A tyrosine in a loop near the N terminus, with an isoleucine beside it and aspartates close by, is the landmark of this site on a DUF2812 domain-containing protein. The binder is an antibody Fv made of heavy-chain (HC) and light-chain (LC) variable domains.

Target: MNDIVFTLEFDDIYSNDRANKYLQKGWKLLHVGTKLVNSDEPADYETSYVVGANAEQYAEYQKEQEKIKSVEQDIEDWFDNN

Starting design: VH: QVQLVQSGAEVKKPGASVKVSCKASGYTFDVFTIHWVRQAPGQGLEWMGYIGVFLGTTGYNEKFKGKATMTSDTSASTAYMELSSLRSDDTAVYYCARISLLNYTVIAYWGQGTTVTVSS VL: DIVMTQSPSTLSASVGDRVTITCKASQSISKRLAWYQQKPGKAPKLLISDASTLQSGVPSRFSGSGSGTEFTLTISSLQPDDFATYFCQQYNSFPLTFGQGTKLEIK

Backbone model:
């Protein structure tokens, strides 16, 4: 049995696509539901997905997050190029 | 540094079609959602739709259904948008843009734009 | 569709001024609001996400606030590089929509 050690929740307009990315990596689908994301008028609802990772999957996720941070940190050249 | 590189300017006659490309560099294309946004001369920004490249899902602004077709080629790290039955009011700059990988909800990085001119 | 309305449409200001641009949504968008800067001939550049989160590399003189239907972008001390057009954009629901833009001009 794989023990879940980390979870992600997606509740935005891309939630299905984001959940599917992790499902294709073998993460477990833990929850699908309707979530109130805005209680003001009019009320606004989104589908919420929760996916879970075991320890190995979480370690790969952490490596990906570090790579993403490295890629995204080059934004300063973008401002300097104004 | 531009992370998305678009194809060059196009001049077309009414009734023709055009296919604009958007090539991602320096990162895995298959984890991105690519949006297309247009800007007519002297006008604001208008969202046209998106393609989620992992599953190939698309979402179109209703205004552009039948006008725009969004596709991708993951092996070439390239998204495409084809505009059909061009009219003079399709003259605009067309941008591709991708969401932030740190905040998967916001459009953060834009291509340089492709000018499409439709002249009679 | 969620209509995003910016005010003012044009703002004339001098270097060193404090400026405020407002954006109103036709219905609540929570904090799912971005601000973009665009200079002539250039693509838009993200300044602020989630109404108030400053993007990496954006000068601290830029700030954003708001939730629900009313949002503001503030530049605390205007610099020459800040003369541009500013757009708000909601990403709470499809279709994504932009405000009509605010042109910030040198006085």
């Amino acid at each position: 049995m794989n023990d879940i050690v980390f979870t992600l929740e997606f509740d935005d307009i891309y939630s299905n696509d984001r959940a599917n990315k992790y499902l294709q990596k073998g993460w477990k689908l833990l929850h699908v539901g309707t979530k109130l994301v805005n209680s003001d008028e009019p009320a606004d609802y989104e589908t919420s997905y929760v996916v879970g990772a075991n320890a190995e999957q979480y370690a790969e996720y952490q490596k990906e997050q570090e790579k993403i941070k490295s890629v995204e940190q080059d934004i300063e050249d973008w401002f300097d190029n104004n | 540094q531009v992370q998305l590189v678009q194809s060059g300017a196009e001049v077309k006659k009414p009734g023709a079609s055009v296919k604009v490309s958007c090539k991602a560099s320096g990162y895995t294309f298959d984890v991105f959602t690519i949006h297309w946004v247009r800007q007519a001369p002297g006008q604001g920004l208008e969202w046209m739709g998106y393609i989620g490249v992992f599953l190939g899902t698309t979402g179109y602004n209703e205004k552009f259904k039948g006008k725009a077709t969004m596709t991708s080629d993951t092996s070439a790290s390239t998204a495409y948008m084809e505009l059909s039955s061009l009219r003079s009011d399709d003259t605009a700059v067309y941008y591709c843009a991708r969401i932030s990988l740190l905040n998967y909800t916001v459009i953060a990085y834009w291509g340089q734009g492709t000018t499409v001119t439709v002249s009679s | 569709d969620i209509v995003m309305t910016q005010s003012p449409s044009t703002l004339s200001a001098s270097v060193g001024d404090r400026v405020t641009i407002t954006c109103k949504a036709s219905q609540s968008i929570s904090k799912r609001l971005a601000w973009y800067q665009q200079k002539p001939g250039k693509a838009p550049k993200l300044l602020i996400s989630d109404a108030s989160t400053l993007q990496s590399g954006v000068p601290s003189r830029f700030s954003g606030s708001g939730s629900g239907t009313e949002f503001t972008l503030t530049i605390s001390s205007l610099q020459p590089d800040d003369f541009a057009t500013y757009f708000c954009q909601q990403y709470n629901s499809f279709p994504l929509t932009f405000g009509q833009g605010t042109k910030l001009e040198i006085k």

Every effect described here rests on a computational assessment of a predicted interface, so neither structures nor outcomes are measured. Antibody residues carry the prefix HC or LC and are numbered sequentially along each chain. Each variant is made from, and compared with, the working design, meaning the best so far. At first this is the starting design, which cannot be placed reliably on the target.

## Variant 1: HC H35W

HC H35W, in CDR-H1, is predicted to weaken binding. Tryptophan is much bulkier than histidine and may crowd the base of the loop, but neither design has a dependable pose in which to check this.

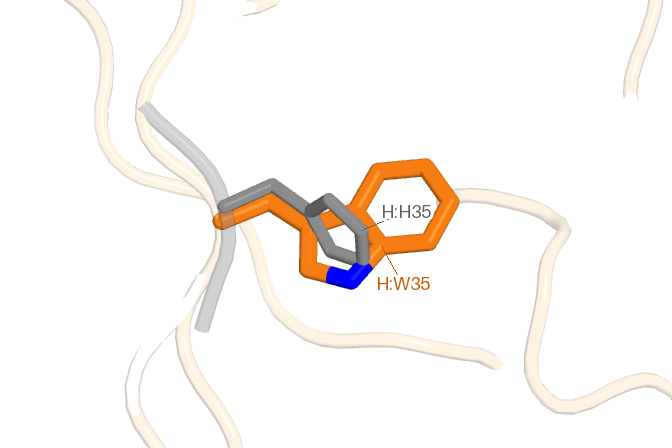
HC H35W is shown with the old side chain in gray and the new in orange, with no target residue (blue in other close-ups) near enough to draw. In every panel, a dashed line is a polar contact in that particular model; the text follows the consensus of the predictions, so the two can differ.

## Variant 2: HC F54Y and LC F94L

Combining HC F54Y in CDR-H2 with LC F94L in CDR-L3 leaves predicted binding essentially unchanged. One mutation adds a hydroxyl to a ring, and the other replaces a ring with a branched hydrocarbon. The placement stays uncertain, and the pair is set aside.

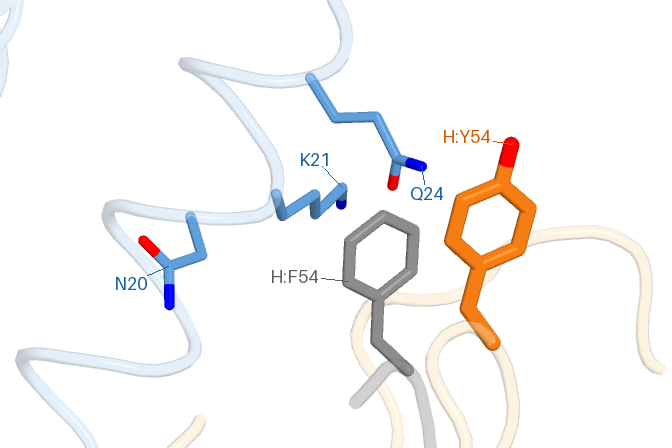
HC F54Y appears with target Asn20, Lys21 and Gln24.

## Variant 3: HC L101P

In CDR-H3, HC L101P is predicted to weaken binding. Proline restricts the backbone and offers less surface than leucine. Either could matter, though there are no reliable contacts to tell them apart. The starting design remains in place.

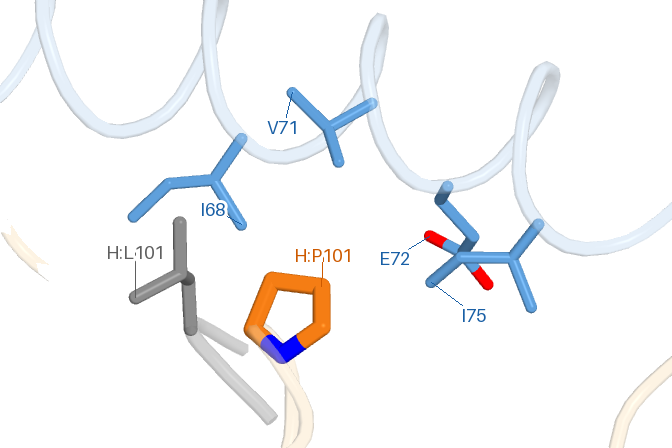
HC L101P is drawn with target Ile68, Val71, Glu72 and Ile75.

## Variant 4: HC L101Y

At the same position, HC L101Y is predicted to strengthen binding. The complex now has a well-defined pose, in which HC Tyr101 lies against Ile68, Lys69 and Glu72 of a target helix. A broad ring with a polar tip plausibly suits this mix of hydrocarbon and charge better than leucine or proline does. This variant becomes the working design.

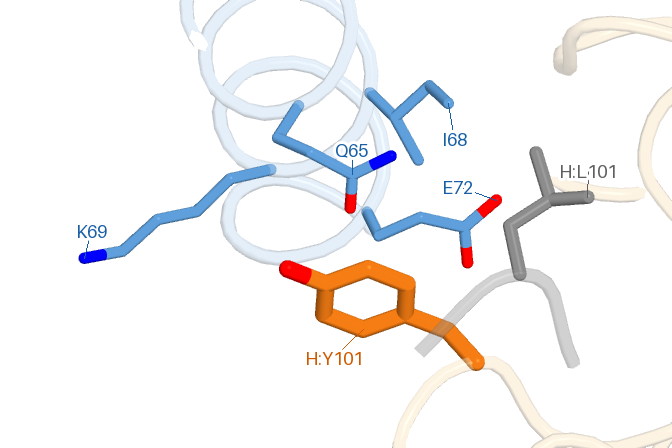
HC L101Y is drawn with target Gln65, Ile68, Lys69 and Glu72.

## Variant 5: HC Y50H and LC N92M

Together, HC Y50H in CDR-H2 and LC N92M in CDR-L3 are predicted to weaken binding greatly. In the working design, HC Tyr50 rests on target Tyr14, the landmark tyrosine, and hydrogen-bonds to target Asp17, while LC Asn92 only grazes target Ile13, Val37 and Glu46. The variant has no reliable pose and is dropped. The shorter histidine may fail to reach the aspartate, but the two mutations cannot be judged separately.

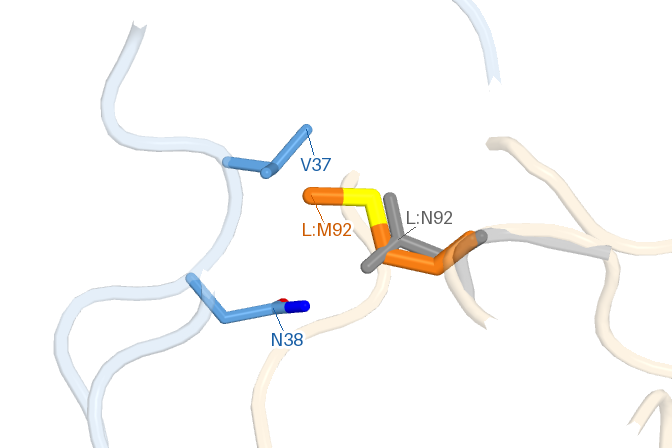
LC N92M appears beside target Val37 and Asn38.

## Variant 6: HC Y101L and LC R32Y

With HC Y101L in CDR-H3 and LC R32Y in CDR-L1, predicted binding is far weaker. The ring that covers target Ile68, Lys69 and Glu72 is gone, as is the positive charge of LC Arg32 at the edge of target Asp11 and Asp12. The pose becomes uncertain, as in the earlier designs with HC Leu101, so the reversion may explain much of the loss. Neither mutation is kept.

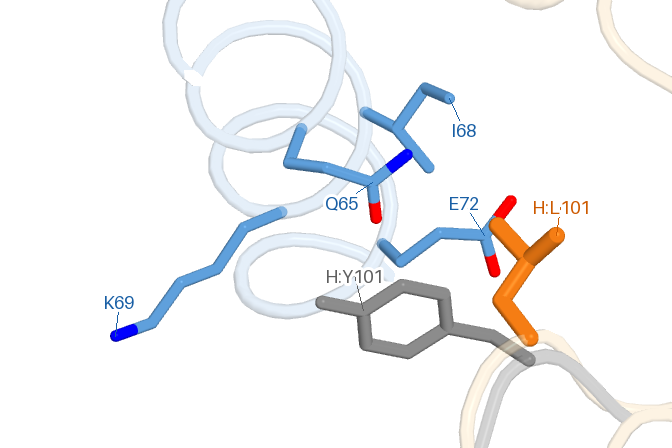
HC Y101L is shown with target Gln65, Ile68, Lys69 and Glu72.

## Variant 7: HC Y104H and LC N92K

The pairing of HC Y104H in CDR-H3 with LC N92K in CDR-L3 is predicted to strengthen binding. HC Tyr104 only brushes target Tyr14, Arg18, Gln65 and Ile68, whereas HC His104 makes a backbone hydrogen bond to target Arg18. LC Lys92 replaces glancing contacts with a salt bridge to target Glu46. Elsewhere, HC Tyr50 shifts its packing from target Tyr14 to Asp17, and HC Leu102 settles against target Glu76. Defined polar contacts probably account for the gain, though each mutation's share is unknown. Both are carried forward.

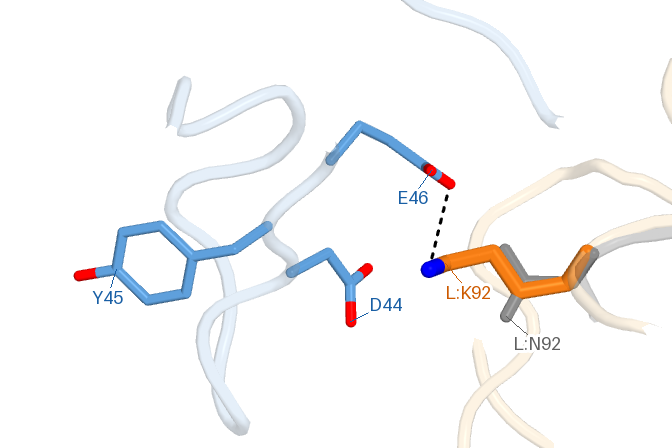
LC N92K is shown with target Asp44, Tyr45 and Glu46.

## Variant 8: HC T105P

HC T105P, in CDR-H3, is predicted to weaken binding. Proline preserves the threonine's packing against target Asp12 and Tyr14 but loses its backbone hydrogen bond to that tyrosine. The neighboring bond from HC His104 to target Arg18 also disappears, suggesting that proline disturbs the backbone along this stretch. Threonine stays.

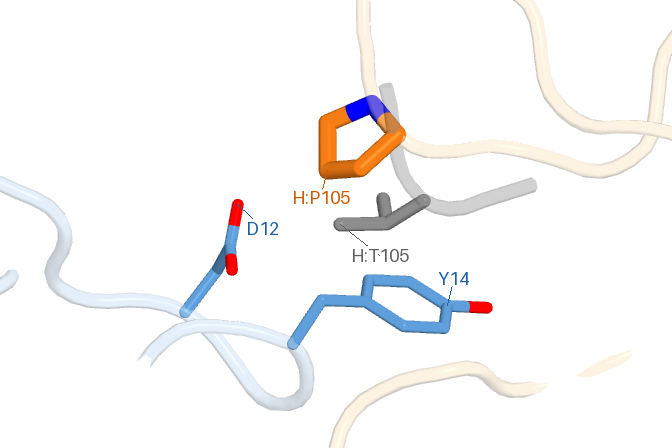
HC T105P appears with target Asp12 and Tyr14.

## Variant 9: HC R98Y

At the base of CDR-H3, HC R98Y is predicted to weaken binding. HC Arg98 forms a salt bridge with target Glu72, while the neutral tyrosine finds no lasting partner. The pose shifts, separating HC Val2, HC Val31 and HC Phe32 from target Ile75, Ile68 and Glu72, respectively. New CDR-H2 packing on target Tyr14 and Arg18 does not make up the difference. The arginine appears to anchor the antibody on the helix, and it is retained.

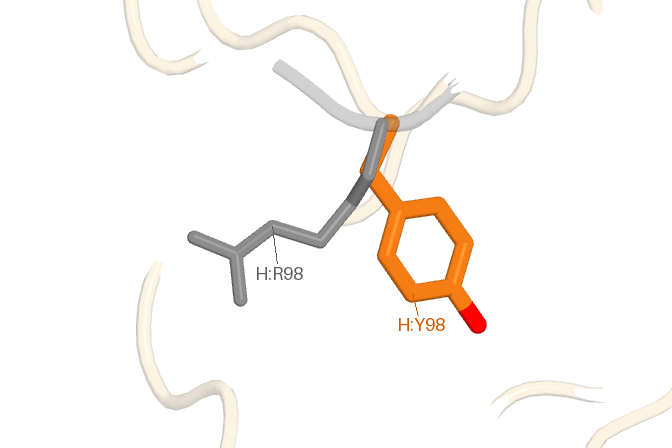
HC R98Y is shown with no target residue close enough to draw.

## Variant 10: HC F54D and HC Y101A

Predicted binding weakens when HC F54D in CDR-H2 accompanies HC Y101A in CDR-H3. HC Phe54 lies across target Lys21 and Lys25; aspartate reaches only the first, although it adds a salt bridge there. HC Ala101 reduces the tyrosine's broad contact to a light touch on target Glu72. The pose moves, and other HC packing on target Glu72, Ile75 and Glu76 is lost. The new charge pair apparently cannot repay the removal of two rings, and the variant is discarded.

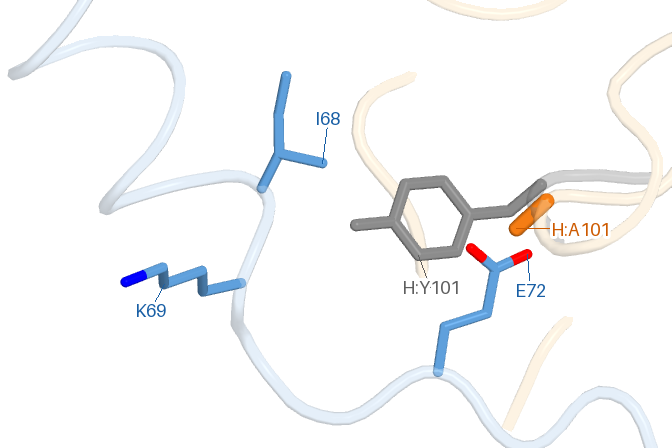
HC Y101A is drawn with target Ile68, Lys69 and Glu72.

## Variant 11: HC H104P

HC H104P, in CDR-H3, makes no appreciable difference to predicted binding. Proline keeps the backbone hydrogen bond to target Arg18 and adds packing against it, perhaps offsetting the loss of the bond between HC Thr105 and target Tyr14. That bond alone therefore seems dispensable. The working design keeps histidine.

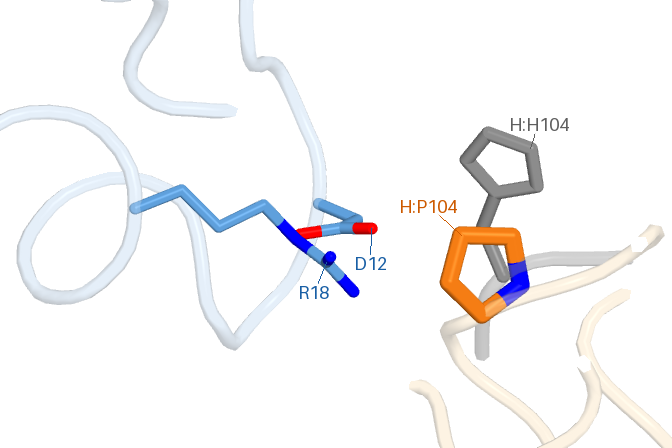
HC H104P appears with target Asp12 and Arg18.

## Variant 12: HC L102R

HC L102R, also in CDR-H3, is predicted to strengthen binding greatly. Leucine offers target Glu76 only packing. Arginine retains that contact and adds a salt bridge to the glutamate and a hydrogen bond to target Gln73, so its long stem and charged tip seem well matched to this acidic helix.

Farther away, LC Arg32 gains a salt bridge to target Asp44, HC Phe32 meets target Ile68, and the packing of HC Tyr50 returns from target Asp17 to Tyr14. Hydrogen bonds from HC His35 to target Tyr14 and from HC His104 to target Arg18 are lost. The mutation joins the working design.

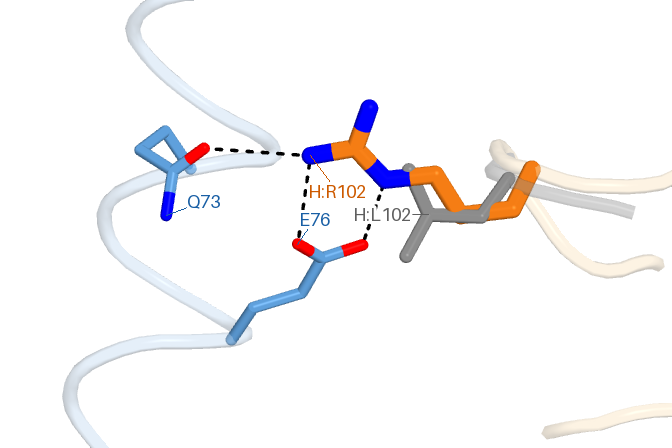
HC L102R is shown with target Gln73 and Glu76.

## Variant 13: HC G52V and LC F94L

HC G52V in CDR-H2 and LC F94L in CDR-L3 are jointly predicted to strengthen binding. Where glycine makes no consistent contact, HC Val52 sits against target Asp17. LC Leu94 covers target Ile13 and Tyr14, as phenylalanine does. HC Phe54 gains contact with target Gln24, while HC His35 loses its packing on target Tyr14 and LC Lys92 its salt bridge to target Glu46. Valine filling a gap is a plausible explanation, but it is not tested alone. Both mutations are kept.

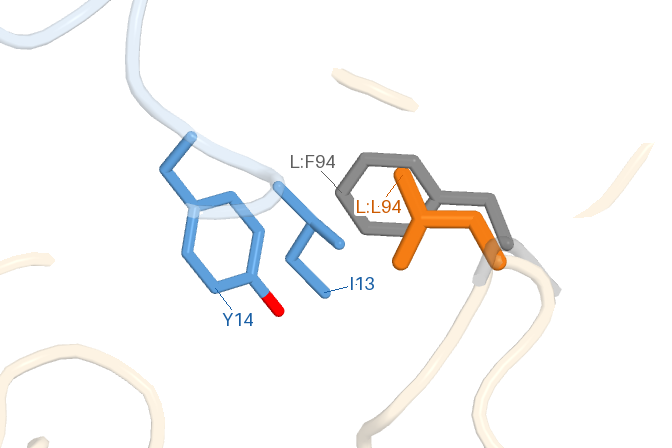
LC F94L is drawn with target Ile13 and Tyr14.

## Variant 14: HC V31H and HC V52K

Introducing HC V31H in CDR-H1 with HC V52K in CDR-H2 is predicted to weaken binding sharply. The two valines fit against target Ile68 and Asp17, respectively, and with their replacements the antibody cannot be placed with confidence. Lysine might seem a natural partner for aspartate, but larger, polar side chains may not fit at one or both positions. The valines stay.

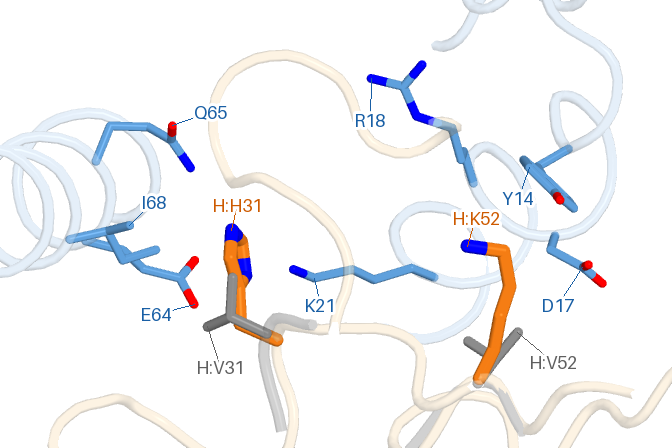
HC V31H and HC V52K appear with target residues including Tyr14, Asp17, Arg18, Lys21 and Ile68.

## Variant 15: HC H35M and LC K92R

HC H35M in CDR-H1 plus LC K92R in CDR-L3 gives far weaker predicted binding. In the working design, HC His35 just skims target Tyr14 and LC Lys92 forms a salt bridge with target Asp44. The variant lacks a dependable pose and is dropped. Since one contact is marginal and the other mutation preserves charge, the contacts do not explain so large a loss.

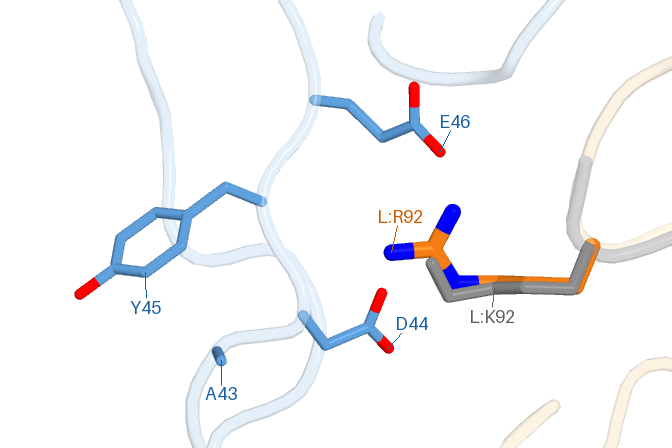
LC K92R is shown with target Ala43, Asp44, Tyr45 and Glu46.

## What the site favors

The best design overall is variant 13, which carries HC G52V, L101Y, L102R and Y104H with LC N92K and F94L. Its interface is modelled with confidence, and it is predicted to bind far more strongly than the starting design.

Final design: VH: QVQLVQSGAEVKKPGASVKVSCKASGYTFDVFTIHWVRQAPGQGLEWMGYIVVFLGTTGYNEKFKGKATMTSDTSASTAYMELSSLRSDDTAVYYCARISYRNHTVIAYWGQGTTVTVSS VL: DIVMTQSPSTLSASVGDRVTITCKASQSISKRLAWYQQKPGKAPKLLISDASTLQSGVPSRFSGSGSGTEFTLTISSLQPDDFATYFCQQYKSLPLTFGQGTKLEIK

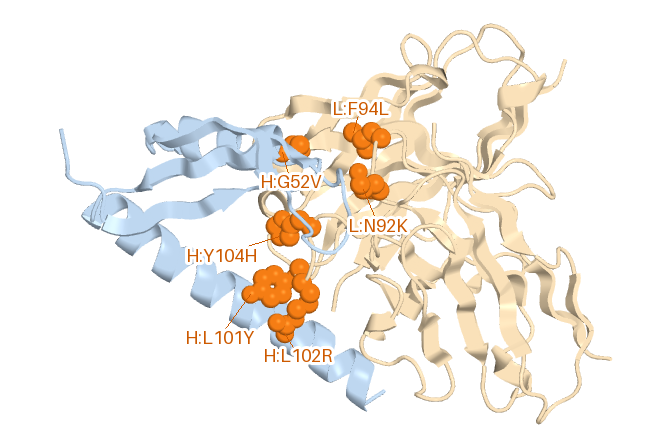
The final complex shows the target in pale blue and the antibody in pale orange, with side chains that differ from the start as orange spheres.

Along the target helix bearing Ile68, Glu72 and Glu76, the predictions favor an aromatic ring flanked by positive charges: HC Tyr101 for packing, with HC Arg98 and HC Arg102 paired to the glutamates. Single mutations support all three.

Around target Tyr14 and the helix that follows it, they favor uncharged, closely packed side chains: rings at HC Tyr50 and HC Phe54, compact HC Val52 and HC Thr105, and a hydrophobic residue at LC position 94. LC Arg32 and LC Lys92 supply positive charge opposite target Asp44. Apart from HC Thr105, these preferences rest on paired mutations and are less certain.

The predictions disfavor proline at HC positions 101 and 105, although it is tolerated at HC position 104. They also argue against giving up the HC Arg98 salt bridge, removing the rings at HC positions 54 and 101 together, or placing larger polar residues at both HC positions 31 and 52. HC His35 is best left alone, since both variants that replace it are predicted to bind more weakly.